User: The target is LptB, the bacterial lipopolysaccharide export system ATP-binding protein.

Target sequence: MSLEIRNLNVSIEGIPILNDVSLYVGPGQMVGLIGHNGAGKTTLIRAIMGLLPTDNGEMFFDGQDLCVQPAFTRAAAGISYLPEDRRLIPALTVEENIMLPVWANKLADSKQRLEWVYSLIPEIAQFRDRKAMQLSGGQQKLVALARALMPGNQLLILDEPFEGVAPVLSRRLSEVIAKLGQEGLCVLISESDDTHSADLVDALFRIERGSVTAG

Starting minibinder sequence: GAEETLERIERKLEAAGERRFLRVMKKLKRELEKKGFSDEITKAFYDTILDLVDEGDVNASEVAERLIRLLQ

Advisor: All structures and outcomes discussed here are computed predictions, and none has been tested experimentally.

User: What does I41E/D51T do to the starting binder?

Advisor: In the binder's helix 3, I41 rests against target P90 and M133, and D51 forms a salt bridge with target R86. The mutant is predicted to bind worse than the start. E41 only grazes M133, and T51 has no lasting contact. Putting a charge on a nonpolar patch and removing an ion pair could both be costly, but their effects cannot be separated.

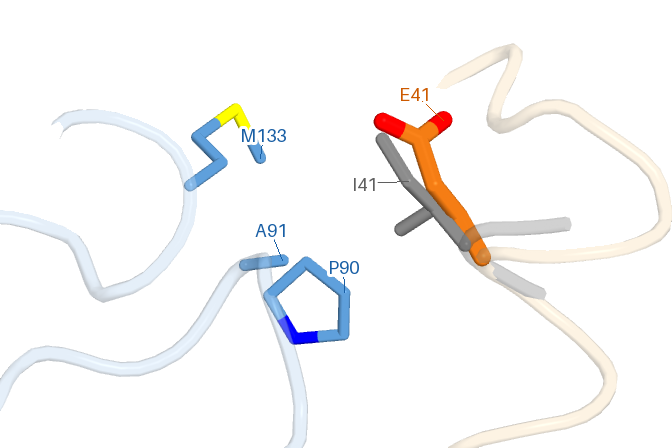
Binder I41E near target P90, A91 and M133, with the old side chain gray, the new one orange and target residues blue. Here and below, any dashes link polar atoms that lie close in one sampled model; the text goes by what most predictions agree on, which may be fewer bonds.

User: What about A44H/N59Y?

Advisor: Binder A44, in helix 3, touches target P90. Binder N59, in a loop, lies against target A104 and K106 and hydrogen bonds to the A104 backbone. The calculation strongly disfavors this pair. The binder cannot be placed reliably, so there are no new contacts to interpret, though either ring might crowd its site.

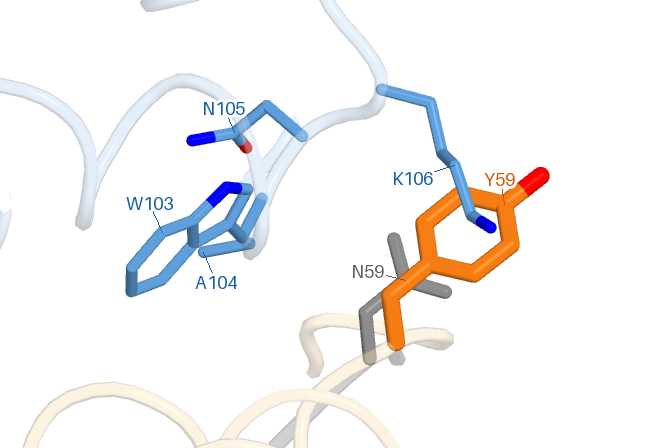
Binder N59Y with target W103, A104, N105 and K106.

User: How does T48W fare?

Advisor: Binder T48 meets target I89 from helix 3. With tryptophan there, the modelled interaction gets much weaker. W48 reaches target R86, L100 and R147 as well as I89. Touching more residues need not mean fitting better, and the indole may be too bulky for the helix to sit comfortably.

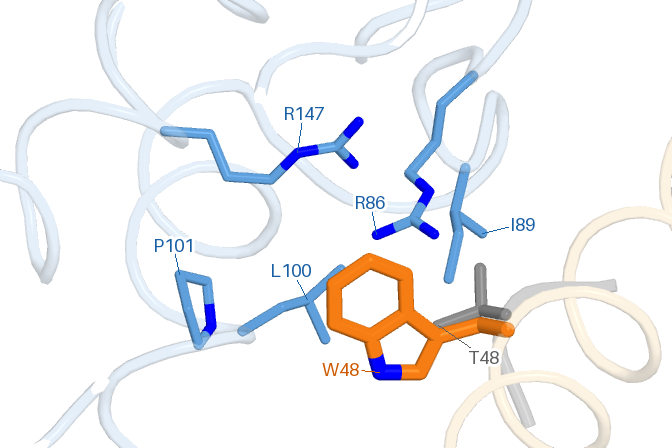
Binder T48W among target R86, I89, L100, P101 and R147.

User: And F45L/D51Q?

Advisor: Binder F45, also in helix 3, covers target I89, A91 and L92, while binder D51 pairs with target R86. This mutant underperforms the start by a wide margin in silico. No dependable binding arrangement emerges. Losing the aromatic surface, the charge or both may be responsible.

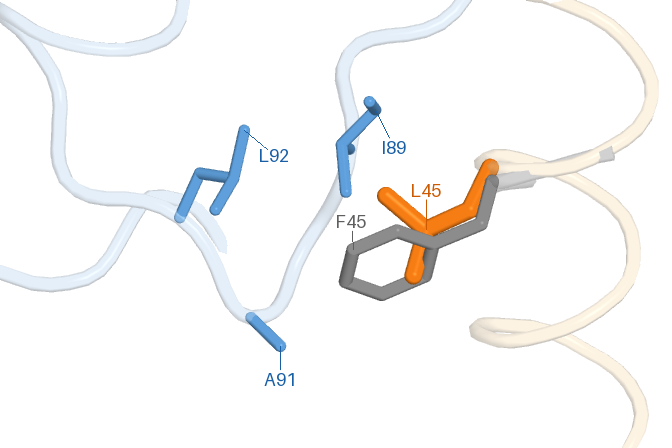
Binder F45L, laid onto the earlier design's pose, beside target I89, A91 and L92.

User: What happens with E40D?

Advisor: Binder E40, in helix 3, makes a salt bridge with target R87. The substitution is predicted to be beneficial and is carried forward in the best design so far. D40 makes the same bridge, so the contacts do not explain the gain. Perhaps the shorter side chain gives up less freedom on pairing.

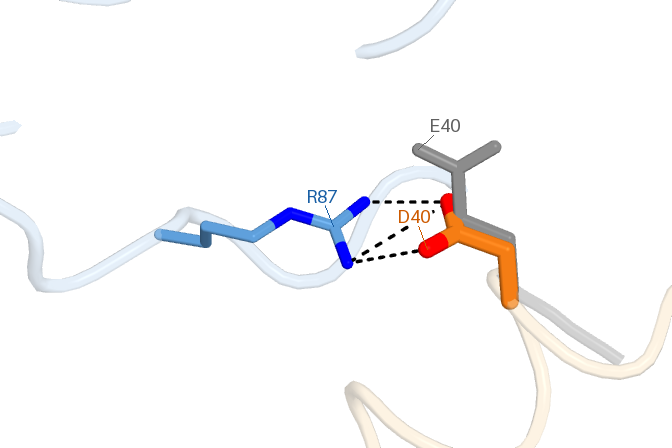
Binder E40D next to target R87.

User: On that background, what does L70A do?

Advisor: Binder L70, in helix 4, nestles against target L92, E96 and W103. The mutant is predicted to bind far worse than the best design so far. A70 just brushes L92 and E96 and no longer reaches W103, suggesting that this spot needs a sizeable nonpolar side chain.

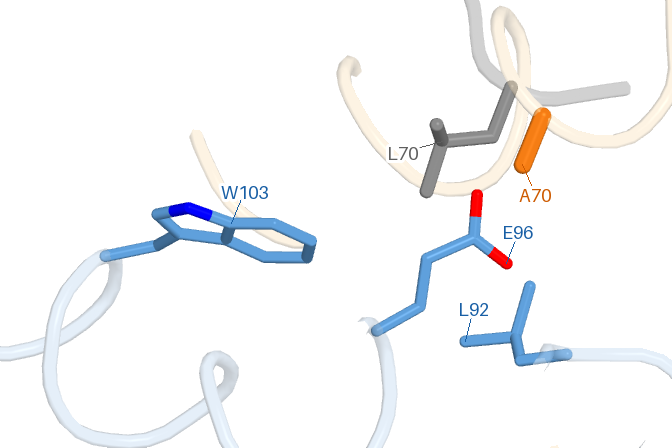
Binder L70A facing target L92, E96 and W103.

User: How about N59W?

Advisor: Binder N59 contacts target A104 and K106, with a hydrogen bond to the A104 backbone. The substitution is predicted to be neutral and is not kept. W59 lacks the hydrogen bond but spreads over target A104, N105 and K106, so added packing may offset the loss.

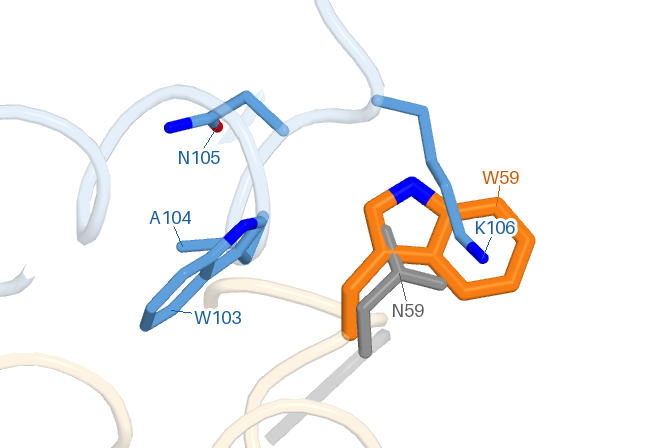
Binder N59W alongside target W103, A104, N105 and K106.

User: What comes of F45Y/V58P?

Advisor: Binder F45 sits on target I89, A91 and L92, whereas V58, in the binder's loop, has no consistent partner. The pair outperforms the best design so far in silico, and both substitutions are kept alongside E40D.

Y45 still touches I89 and A91, though not L92. Binder P58 and D57 now lean on target F72, while binder E55 lets go of target L51 and R86. Proline may shape the loop to meet F72 while tyrosine preserves aromatic packing, but neither can be credited alone.

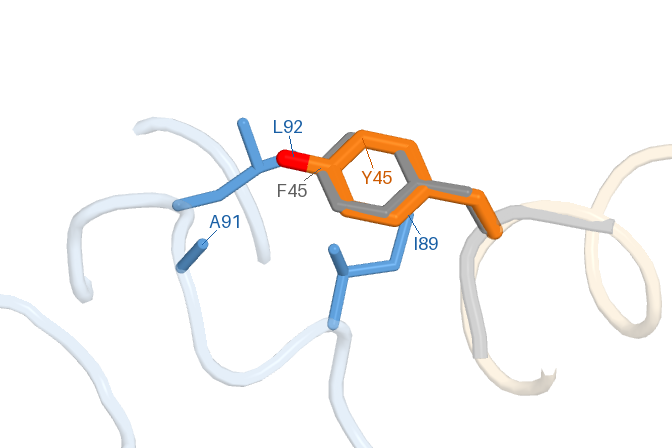
Binder F45Y with target I89, A91 and L92.

User: What is the effect of D57Y?

Advisor: The binder's loop residue D57 now rests on target F72. With tyrosine, the modelled interaction is about unchanged, so aspartate stays. Y57 lies against target A104 and N105 instead, binder E55 regains target L51 and its R86 salt bridge, and binder D51 packs against R86. This looks like an even exchange of contacts.

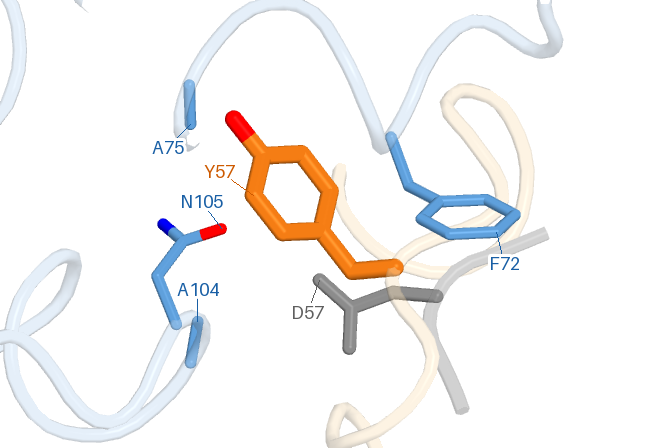
Binder D57Y amid target F72, A75, A104 and N105.

User: Where does F37L/A44Y land?

Advisor: Binder F37, in a loop, touches target A91, and binder A44 sits against target P90. The combination is predicted to be strongly deleterious. L37 falls out of steady contact, and Y44 extends across target R87, I89 and P90. Binder D40 loses its bridge to R87, although binder E55 picks up target L51. Tyrosine may intrude on that ion pair, but the lost F37 contact could matter too.

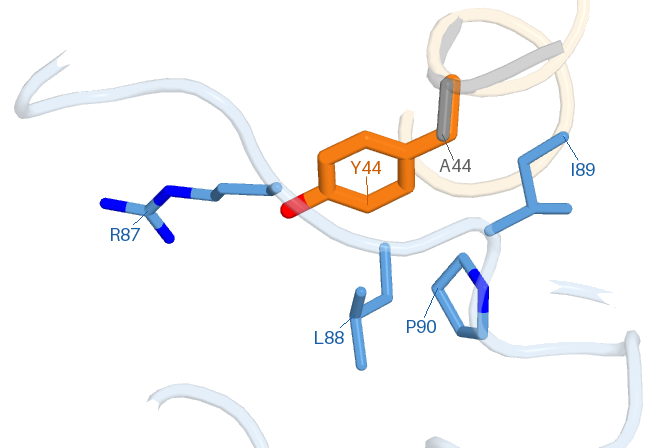
Binder A44Y by target R87, L88, I89 and P90.

User: And G56F?

Advisor: Binder G56, in the loop, only skims target F72. Phenylalanine is heavily disfavored by the calculation. F56 finds no stable partner and the binder shifts, losing the salt bridge from its D51 to target R86, the packing of its L52 on target A104, and a backbone hydrogen bond between its E55 and target F72. Glycine probably permits a turn that phenylalanine cannot easily adopt.

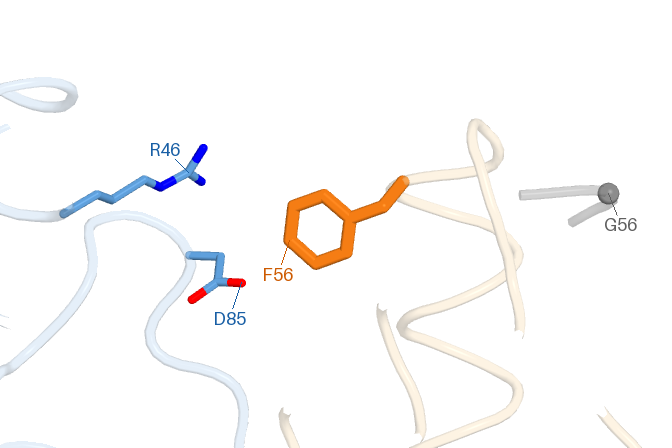
Binder G56F, with the old binder laid onto the new pose, and target R46 and D85.

User: What does L67P do?

Advisor: Binder L67 reaches target I89 from helix 4. The mutant is predicted to bind much worse, and its position on the target is uncertain. Proline lacks the backbone NH that a helix relies on, so it probably distorts helix 4 besides removing a nonpolar contact.

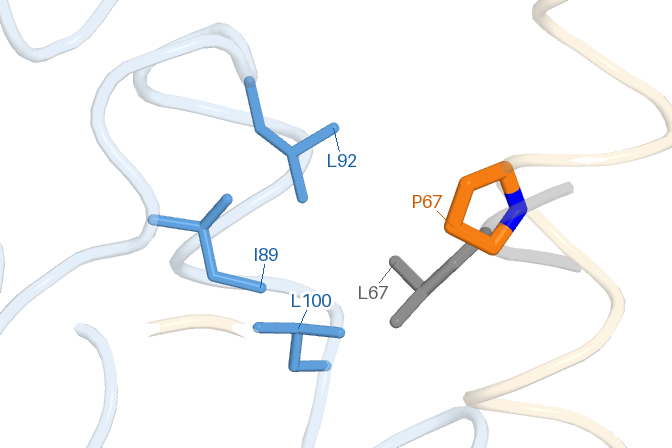
Binder L67P, superimposed on the earlier design's pose, near target I89, L92 and L100.

User: How does R66W compare?

Advisor: Binder R66, in helix 4, lies along target W103. The mutant greatly underperforms in silico, with no trustworthy complex to show why. Arginine's flexible chain and positive charge can suit an indole face, and a rigid, neutral ring may be unable to match that fit.

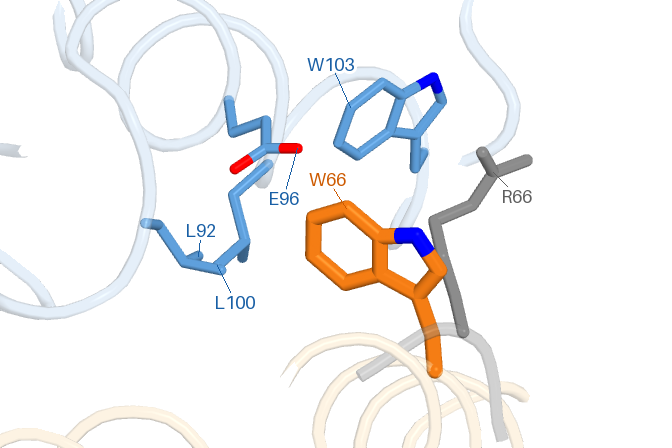
Binder R66W with target L92, E96, L100 and W103.

User: What about N59I?

Advisor: Binder N59 still hydrogen bonds to the target's A104 backbone and touches its K106. Isoleucine is predicted to be highly deleterious, leaving no convincing placement. Losing the hydrogen bond seems an incomplete explanation, since tryptophan is tolerated without it. Isoleucine branches close to the backbone and may strain the loop without offering comparable packing.

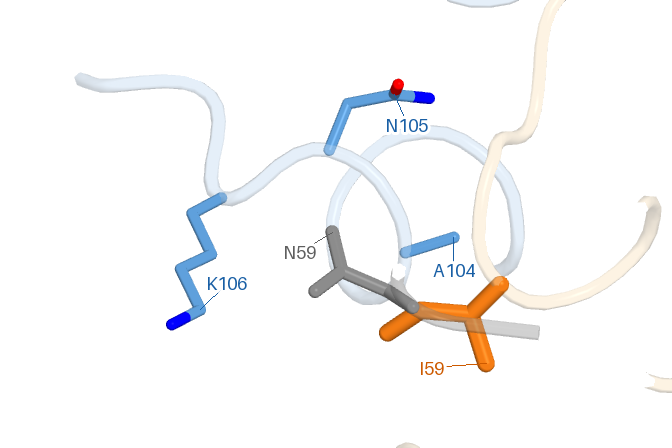
Binder N59I beside target A104, N105 and K106.

User: What happens with F37I/P58R?

Advisor: These binder loop residues touch separate spots, F37 at target A91 and P58 at target F72. The modelled interaction gets weaker. I37 makes no persistent contact, and although R58 still meets F72, binder D57 no longer does. Binder E55 recovers target L51 and R86, and binder D51 packs against R86, apparently without making up the difference. The missing ring or a looser loop could each contribute.

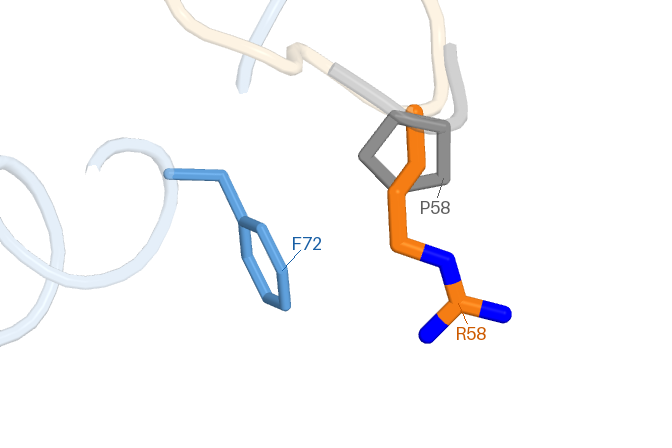
Binder P58R next to target F72.

User: And D57N?

Advisor: Binder D57 leans on target F72 from the loop. Asparagine is favored by the calculation and is kept. N57 holds on to F72 and adds hydrogen bonds to target N105 and the backbone of target A104. The likely reason is that an amide can donate hydrogen bonds, which a carboxylate cannot.

Elsewhere, binder D40 trades its salt bridge with target R87 for a backbone hydrogen bond, and binder D51 loses its bridge to target R86. Binder I41 gains contact with target M133, while binder K43 comes near the similarly charged R87.

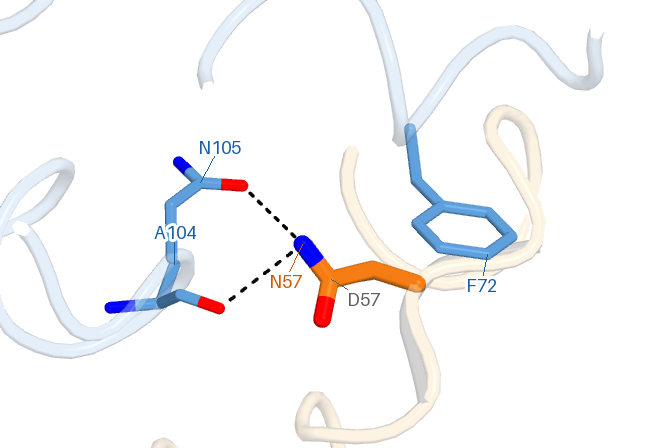
Binder D57N with target F72, A104 and N105.

User: Which design is best overall, and what does this target want from a binder?

Advisor: The best carries E40D/F45Y/D57N/V58P. It is predicted to bind far better than the start, with a confidently modelled interface.

Final sequence: GAEETLERIERKLEAAGERRFLRVMKKLKRELEKKGFSDDITKAYYDTILDLVDEGNPNASEVAERLIRLLQ

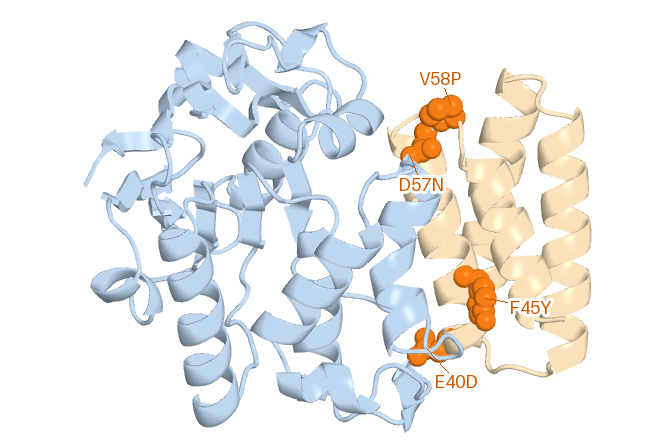
The whole final complex, with the target pale blue, the binder pale orange and side chains that differ from the start as orange spheres.

The predictions favor close nonpolar packing on the target's I89 to L92 loop. On the binder, that means aromatic residues at 37 and 45, isoleucine at 41, small residues at 44 and 48, and leucine at 67, though the evidence for 37, 41, 44 and 45 comes only from paired substitutions. Target W103 is best served by binder R66 and L70.

Near target F72 and A104, they favor a binder loop with glycine at 56, proline at 58 (supported only by paired substitutions) and hydrogen-bonding amides at 57 and 59. Acidic binder residues complement the target's basic ones: D47 pairs with target R87, E62 pairs with target K106, and aspartate is preferred to glutamate at 40.

The calculations argue against bulk at binder positions 48 and 56, isoleucine at 59, tryptophan at 66, proline at 67 and alanine at 70. More tentatively, they also disfavor a negative charge at 41 and large rings at 44.